The binder covers a largely helical surface of the ArpU family transcriptional regulator from Pediococcus, where lysines and arginines surround exposed hydrophobic side chains.

Target sequence: MLQVNEKQTAQNTKALLKMYPRYKRIASRKFQDKLTTNALRQVRAIDESLKQLNELDAFILKNRFINGFKFNDVAKHVGLGTSRFSDYQKRALLEFAEVYTLDNLISLAGV

Starting binder: PLTPDEEEDEEQYQAFLKTPAGKAYMKLKKKVMAAARAKGSPEAEEEAQKALQDLLNELLLESNQ

Modelled complex:
Amino acid sequence: MLQVNEKQTAQNTKALLKMYPRYKRIASRKFQDKLTTNALRQVRAIDESLKQLNELDAFILKNRFINGFKFNDVAKHVGLGTSRFSDYQKRALLEFAEVYTLDNLISLAGV
Amino acid sequence: PLTPDEEEDEEQYQAFLKTPAGKAYMKLKKKVMAAARAKGSPEAEEEAQKALQDLLNELLLESNQ
């Protein structure tokens, strides 16, 4: 029986979301090629995945990774201490990985 | 002191640096930052740091896949 490696899955999602600003810059270029086409696909897939999350999960991911607000600032805004906010952010990253369809973000724990 | 988020990022970064891709990244980073510093412009250093961060994020995403 295969288990989800939650730590790795959350890190995969974080790495993807940190690329969103770069994908947005590439997608806005006047020059149209395979890079701009792929960047547009990524932007759209990320935007659609965020729409499928509950309000809190989407808020956390948008502000932390799309808008670039700092960890402690978002934690304070939602009224959570750093440890509890970290748990909520991890849950949001895992929920994103389940709805994102362009690539597999889910890592499995080996036996 | 680091947040839990920063601690996890640092762990991932240090593990990455031990891989062949991580070693290649560090070699490139040293060259890029040396060239940026030689220009004597804070803007050149900042642009170089941003480009290196984008590359790091891309390499981390690839190594996780």

The binder's acidic first helix pairs Asp5 with the target's Lys14 and Arg64, and Asp9 with Lys14 and Lys18. Its third helix lies along the target from Asn12 to Arg25. All structures and effects here are computed, and none has been checked by experiment. Each design edits the best one so far, called the parent sequence.

The first design combines Thr3Met, Asn57Asp and Asn64Ser, and is expected to be a weaker binder. In the parent sequence, Thr3 rests on the target's Phe71, Asn57 on Lys18 and Met19, and Asn64 hydrogen bonds to Asn12. A serine may be too short for that bond, but the variant cannot be placed reliably and any of the edits could be responsible.

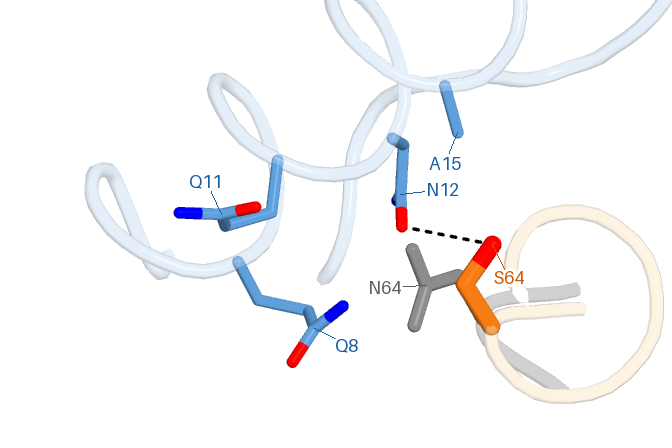
Asn64Ser near the target's Gln11 and Asn12, with the old side chain in gray, the new one in orange and target residues in blue. In every panel, a dashed line is a polar contact in that particular model; the discussion ignores those that don't recur across predictions.

Pro4Lys, Glu8Arg and Leu61Ala together are predicted to be very harmful. Pro4 normally sits against the target's Phe71, Thr82 and Ser86, Glu8 grazes Gln11, and Leu61 covers Ala15 and Leu16. The new binding mode is uncertain. Adding positive charge near a basic surface and trimming a hydrophobic contact are both plausible costs.

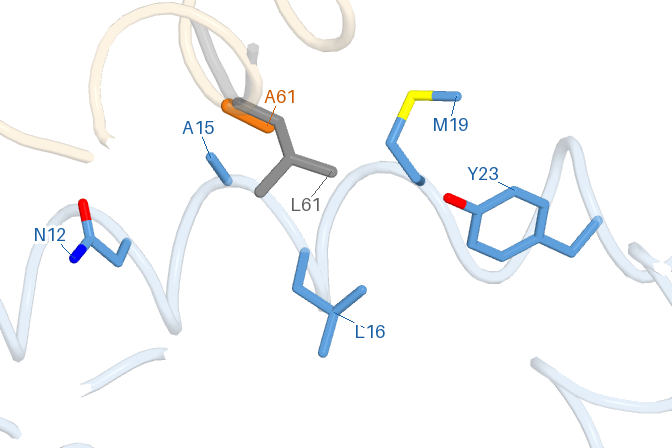
Leu61Ala overlaid on the earlier pose, beside the target's Ala15 and Leu16.

With Lys50Gln, Glu58Leu and Leu61Ile, we expect a weaker binder. Lys50 has no lasting partner, while Glu58 lies on the target's Met19 and Leu61 on Ala15 and Leu16. Leucine looks a reasonable neighbor for methionine, although isoleucine's branching near the backbone suits a helix less well. Without a dependable model of the complex, these effects cannot be separated.

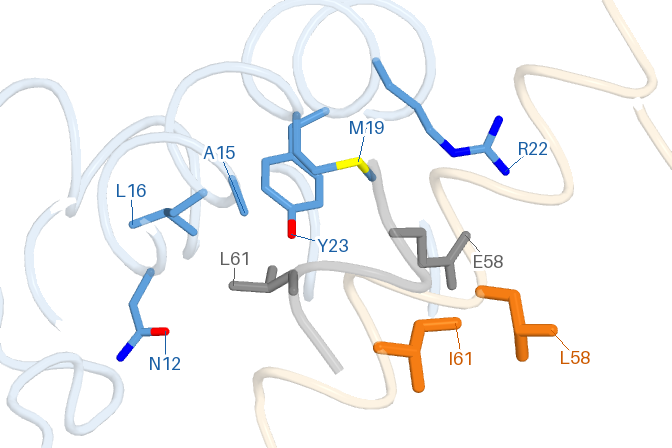
Leu61Ile and Glu58Leu overlaid on the earlier pose, with the target's Ala15, Leu16 and Met19.

A design carrying Thr3Phe, Gln12Asn and Asn64Gln is expected to be a much weaker binder. It puts a bulky ring at the position facing the target's Phe71, shortens the amide lying on Gln11, and lengthens the one bonded to Asn12. Amide contacts depend on reach, so even conservative swaps can matter, but no clear pose emerges to show which does here.

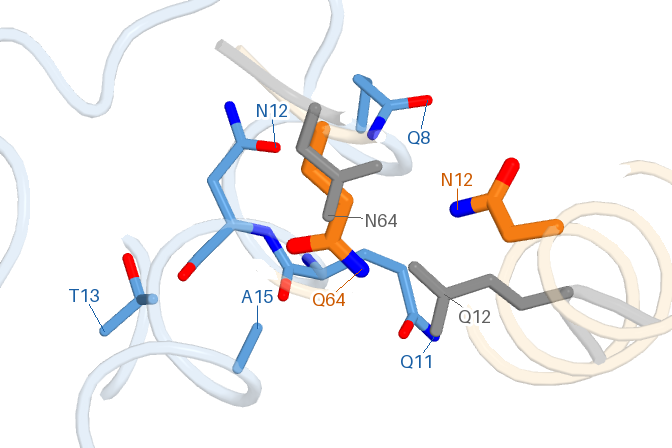
Asn64Gln and Gln12Asn overlaid on the earlier pose, near the target's Gln11 and Asn12.

Glu58Ser alone is predicted to be harmless, with no real gain either. The glutamate leans on the target's Met19, whereas the short serine hardly reaches it. That contact apparently contributes little, and the parent sequence stays as it is.

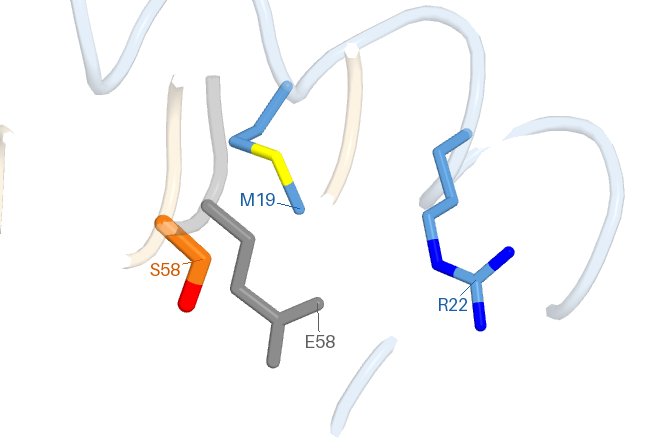
Glu58Ser beside the target's Met19 and Arg22.

Leu56Phe, in the third helix, is predicted to be helpful. Neither the leucine nor the phenylalanine makes steady contact with the target, but the binder's Leu60, a turn away, now settles on the target's Ala15. The larger ring may adjust the binder's own packing and thereby how the helix is presented, though the contacts do not establish this. The edit joins the parent sequence.

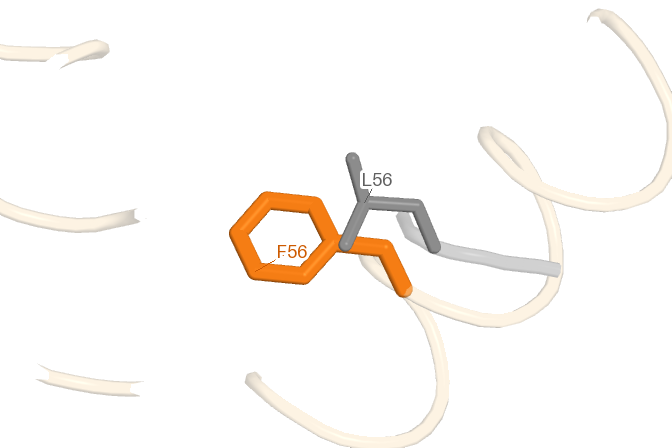
Leu56Phe, with no target residue close enough to be drawn.

Pro4Asp is expected to give a far weaker binder. The proline at the start of the first helix fits against the target's Phe71, Thr82 and Ser86, and with aspartate the complex has no trustworthy arrangement. Since lysine here also belonged to a poor design, the likely need is for a compact, uncharged ring rather than a charge of either sign.

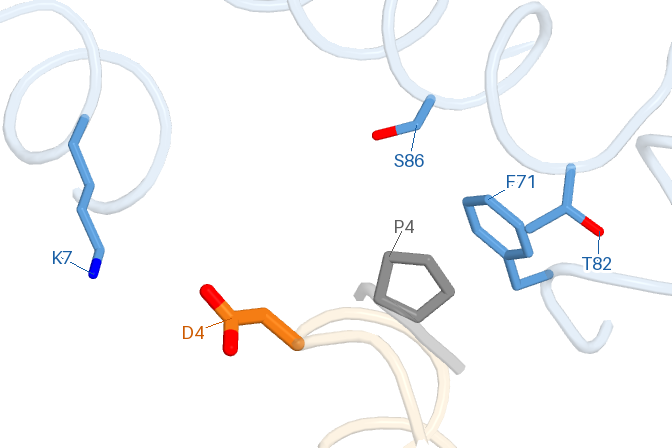
Pro4Asp among the target's Phe71, Thr82 and Ser86.

Lengthening a third-helix amide with Asn57Gln is predicted to be harmful. Glutamine lies against the target's Lys18 and Met19 just as asparagine does, so the contacts do not explain the loss. The extra methylene finds no new partner.

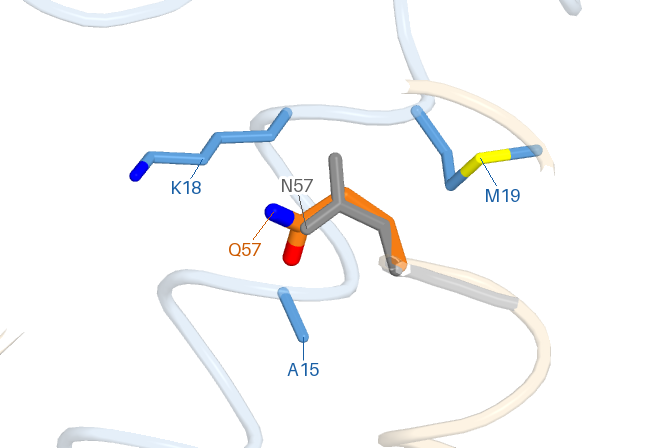
Asn57Gln next to the target's Ala15, Lys18 and Met19.

The combination of Pro42Glu, Leu61Met and Asn64Gln is expected to be a weaker binder. Pro42 sits early in the third helix without a regular target contact, Leu61 touches the target's Leu16, and Asn64 bonds to Asn12. The variant's placement is unresolved. Asn64Gln has appeared in a weaker design before, which makes it a suspect, but again it has company.

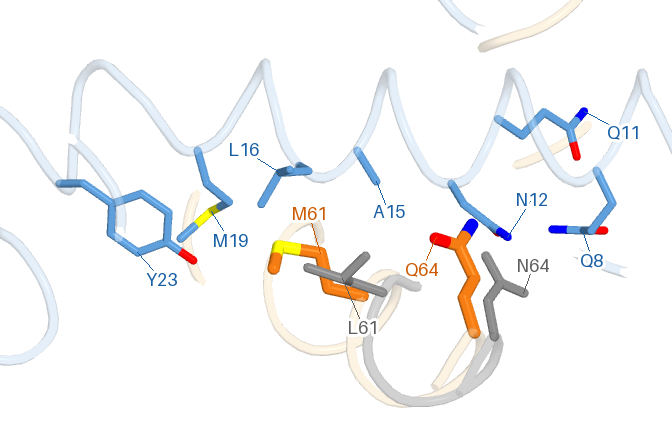
Leu61Met and Asn64Gln near the target's Asn12 and Leu16.

On its own, Gln12Asn is predicted to be harmful. In the parent sequence, the binder's Gln12 both rests on and hydrogen bonds to the target's Gln11. Asparagine offers the same amide on a shorter arm and probably falls short, although the modelled pose is too doubtful to confirm it.

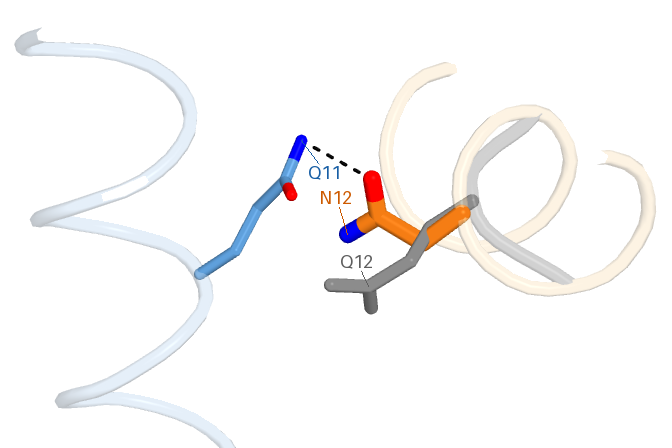
Gln12Asn opposite the target's Gln11.

Next come Pro4Glu, Asn57Trp and Asn64Gln, for which we expect a much weaker binder. The proline facing the target's Phe71 again becomes a charged residue, a large indole replaces the amide on Lys18 and Met19, and the partner of Asn12 grows longer. No convincing complex results. Losing the proline could be sufficient, given Pro4Asp, so this says little about tryptophan itself.

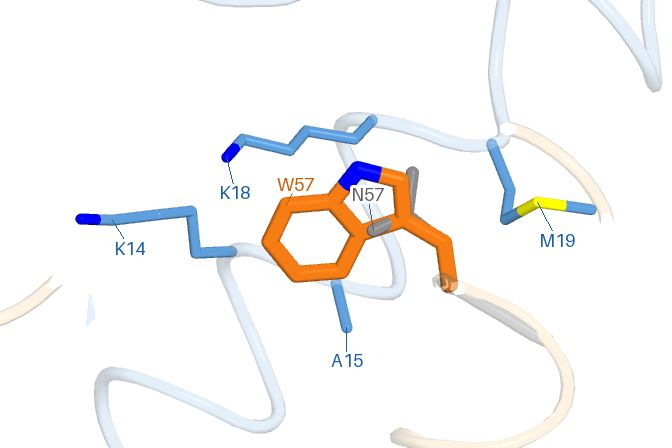
Asn57Trp overlaid on the earlier pose, near the target's Lys18 and Met19.

The design with Lys50Tyr, Asp54Glu and Asn57Tyr is expected to be a much stronger binder. The pose shifts, and the third helix takes up new partners. Where Lys50 had none, Tyr50 nestles against the target's Arg22, Tyr23, Ile26 and Leu35 and hydrogen bonds to Asn38. Asp54 had touched Arg22 and paired with Arg25; Glu54 instead lies on Tyr23 and hydrogen bonds to it and to Asn38. Tyr57 trades the asparagine's contact with Lys18 for a spread across Ala15, Leu16, Met19, Asp103 and Leu105, with a hydrogen bond to Asp103.

The binder's Glu46 now forms salt bridges with Arg22 and Arg25 and touches Ile26. In exchange, Leu60 comes off the target's Ala15, Leu61 leaves Leu16, and Asn64 packs less closely on Asn12. Tyrosine seems well suited to this surface, since its ring can cover hydrophobic side chains while its hydroxyl meets polar ones nearby. No edit can be credited individually, and all three enter the parent sequence.

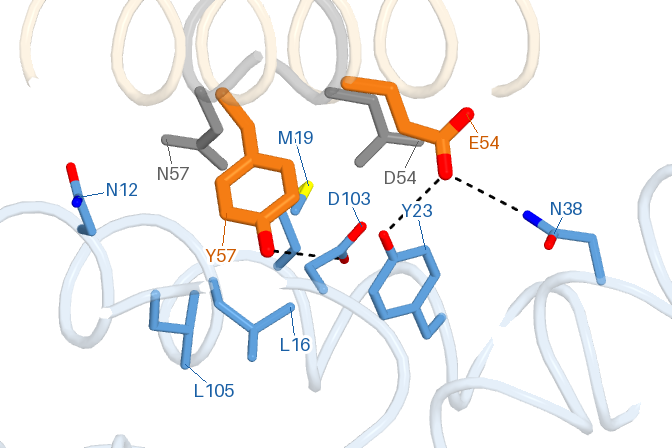
Asn57Tyr and Asp54Glu, with the old binder overlaid on the new pose, among the target's Met19, Tyr23, Asn38 and Asp103.

Glu46Ala, Tyr50Trp and Leu60Arg are jointly predicted to be very harmful. Alanine gives up the salt bridges to the target's Arg22 and Arg25. Trp50 touches Met19 and Arg22 but loses the tyrosine's hold on Tyr23, Ile26, Leu35 and Asn38. Arg60 gains a hydrogen bond to Asn12, which the leucine only brushed, and the binder's Glu47 swings from Arg29 and Leu35 to Arg22. These and small gains along the first helix apparently cannot make up for the lost packing and charge pairing.

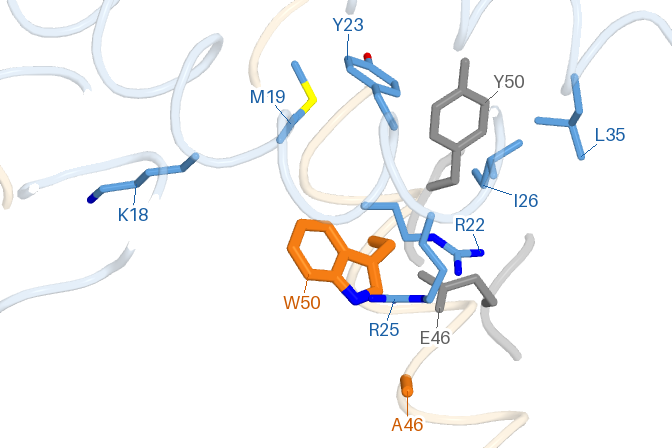
Tyr50Trp and Glu46Ala near the target's Arg22, Tyr23, Arg25 and Ile26.

A far weaker binder is expected from Glu8Lys, Glu47Arg and Glu54Asp. Glu8 just reaches the target's Lys14, and Glu47 pairs with Arg29, though it also sits near the like-charged Asp33. Reversing both charges could bring repulsion from those basic residues, while aspartate at position 54 may not span the distance to Tyr23 and Asn38. With the pose undetermined, these remain inferences.

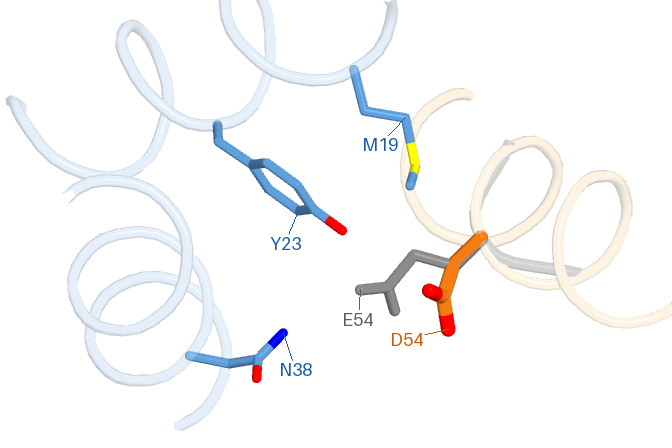
Glu54Asp overlaid on the earlier pose, near the target's Met19, Tyr23 and Asn38.

Taken alone, Leu61Met is predicted to be harmless. Leucine touches the target's Asn12 and Asp103; methionine keeps Asn12 and exchanges Asp103 for Leu105. Elsewhere, the binder's Gln53 bonds to the backbone of Lys18, and Glu47 is no longer close to Asp33. These adjustments bring no net predicted benefit, so the parent sequence keeps its leucine.

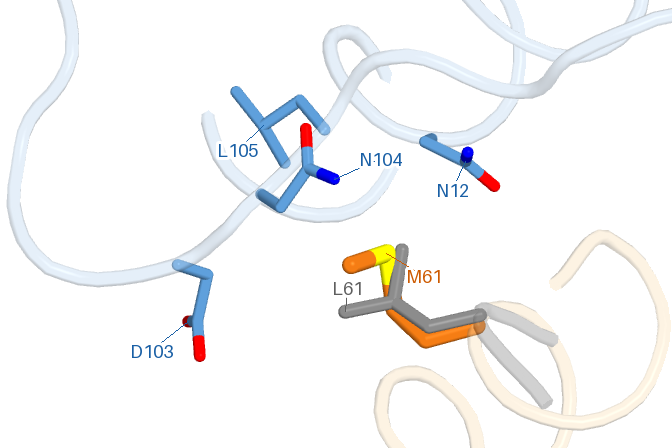
Leu61Met beside the target's Asn12, Asp103 and Leu105.

For Asp9Glu, Glu43Leu and Asn64Tyr, the prediction is a much weaker binder. Asp9 bridges the target's Lys14 and Lys18, and Glu43 only skims Arg29. Asn64 tucks against Gln8, hydrogen bonds to Asn12, and uses its backbone to bond to Ser107. A tyrosine might crowd that polar corner, and a longer acid might misalign the salt bridges, but the model offers no firm placement to decide between them.

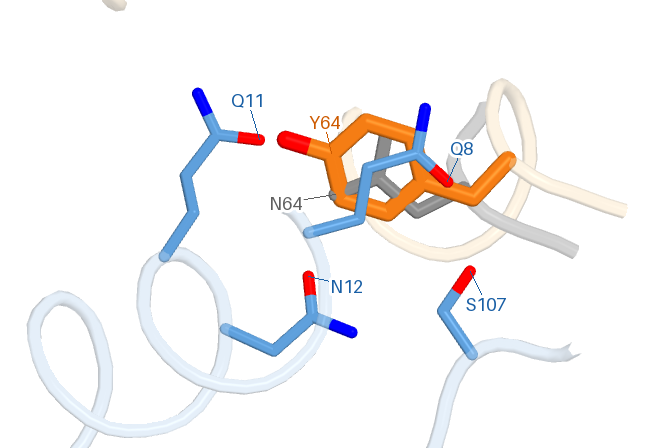
Asn64Tyr overlaid on the earlier pose, among the target's Gln8, Asn12 and Ser107.

Asp5Ala, Glu54Ser and Leu61Tyr make up a design predicted to be a far weaker binder. Alanine cannot reproduce Asp5's salt bridges to the target's Lys14 and Arg64 or its hydrogen bond to Gln89. Serine probably cannot reach Tyr23 and Asn38, and tyrosine adds bulk beside Asn12 and Asp103. The binding geometry is again uncertain, and the blame cannot be divided.

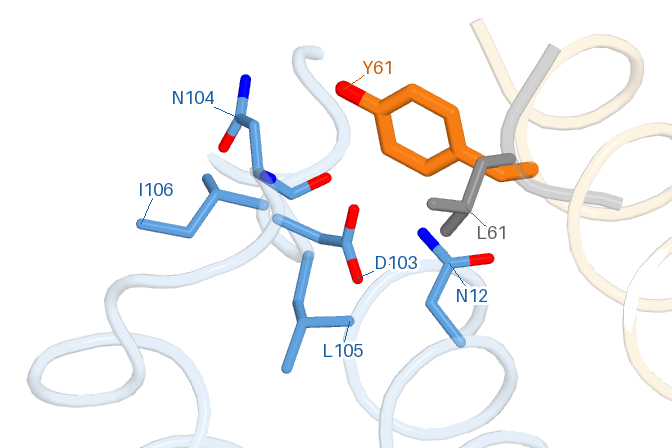
Leu61Tyr overlaid on the earlier pose, near the target's Asn12, Asp103 and Leu105.

The best design overall carries Lys50Tyr, Asp54Glu, Leu56Phe and Asn57Tyr. Its interface is modelled with confidence, and it is expected to be a much stronger binder than the starting sequence.

Final binder: PLTPDEEEDEEQYQAFLKTPAGKAYMKLKKKVMAAARAKGSPEAEEEAQYALQELFYELLLESNQ

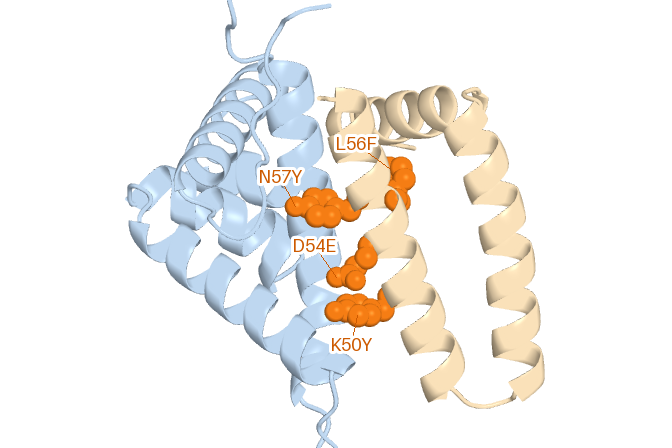
The whole final complex, with the target in pale blue, the binder in pale orange and side chains that differ from the start as orange spheres.

The predictions favor a binder whose third helix covers the target's hydrophobic patches and hydrogen bonds to their polar neighbors. That means tyrosine at binder position 50 against the target's Tyr23, Ile26 and Leu35, tyrosine at 57 across Ala15, Leu16, Met19 and Leu105, and glutamate at 54 reaching Tyr23 and Asn38, with the support applying to these as a set. Phenylalanine at 56 appears to help indirectly.

Around this center, the models favor acids facing the target's basic residues: the binder's Asp5 and Asp9 toward Lys14, Lys18 and Arg64, and its Glu46 and Glu47 toward Arg22, Arg25 and Arg29. They also favor keeping the binder's Gln12 opposite Gln11 and, less certainly, Asn64 opposite Asn12. Position 61 accepts leucine or methionine in the final pose, and position 58 tolerated serine in the earlier one.

The predictions argue against replacing Pro4 with a charged residue, at least in the earlier pose, and against shortening Gln12. Removing or reversing the interface acids, shortening Glu54 and putting tryptophan at 50 also look unfavorable, though each was tried only alongside other edits.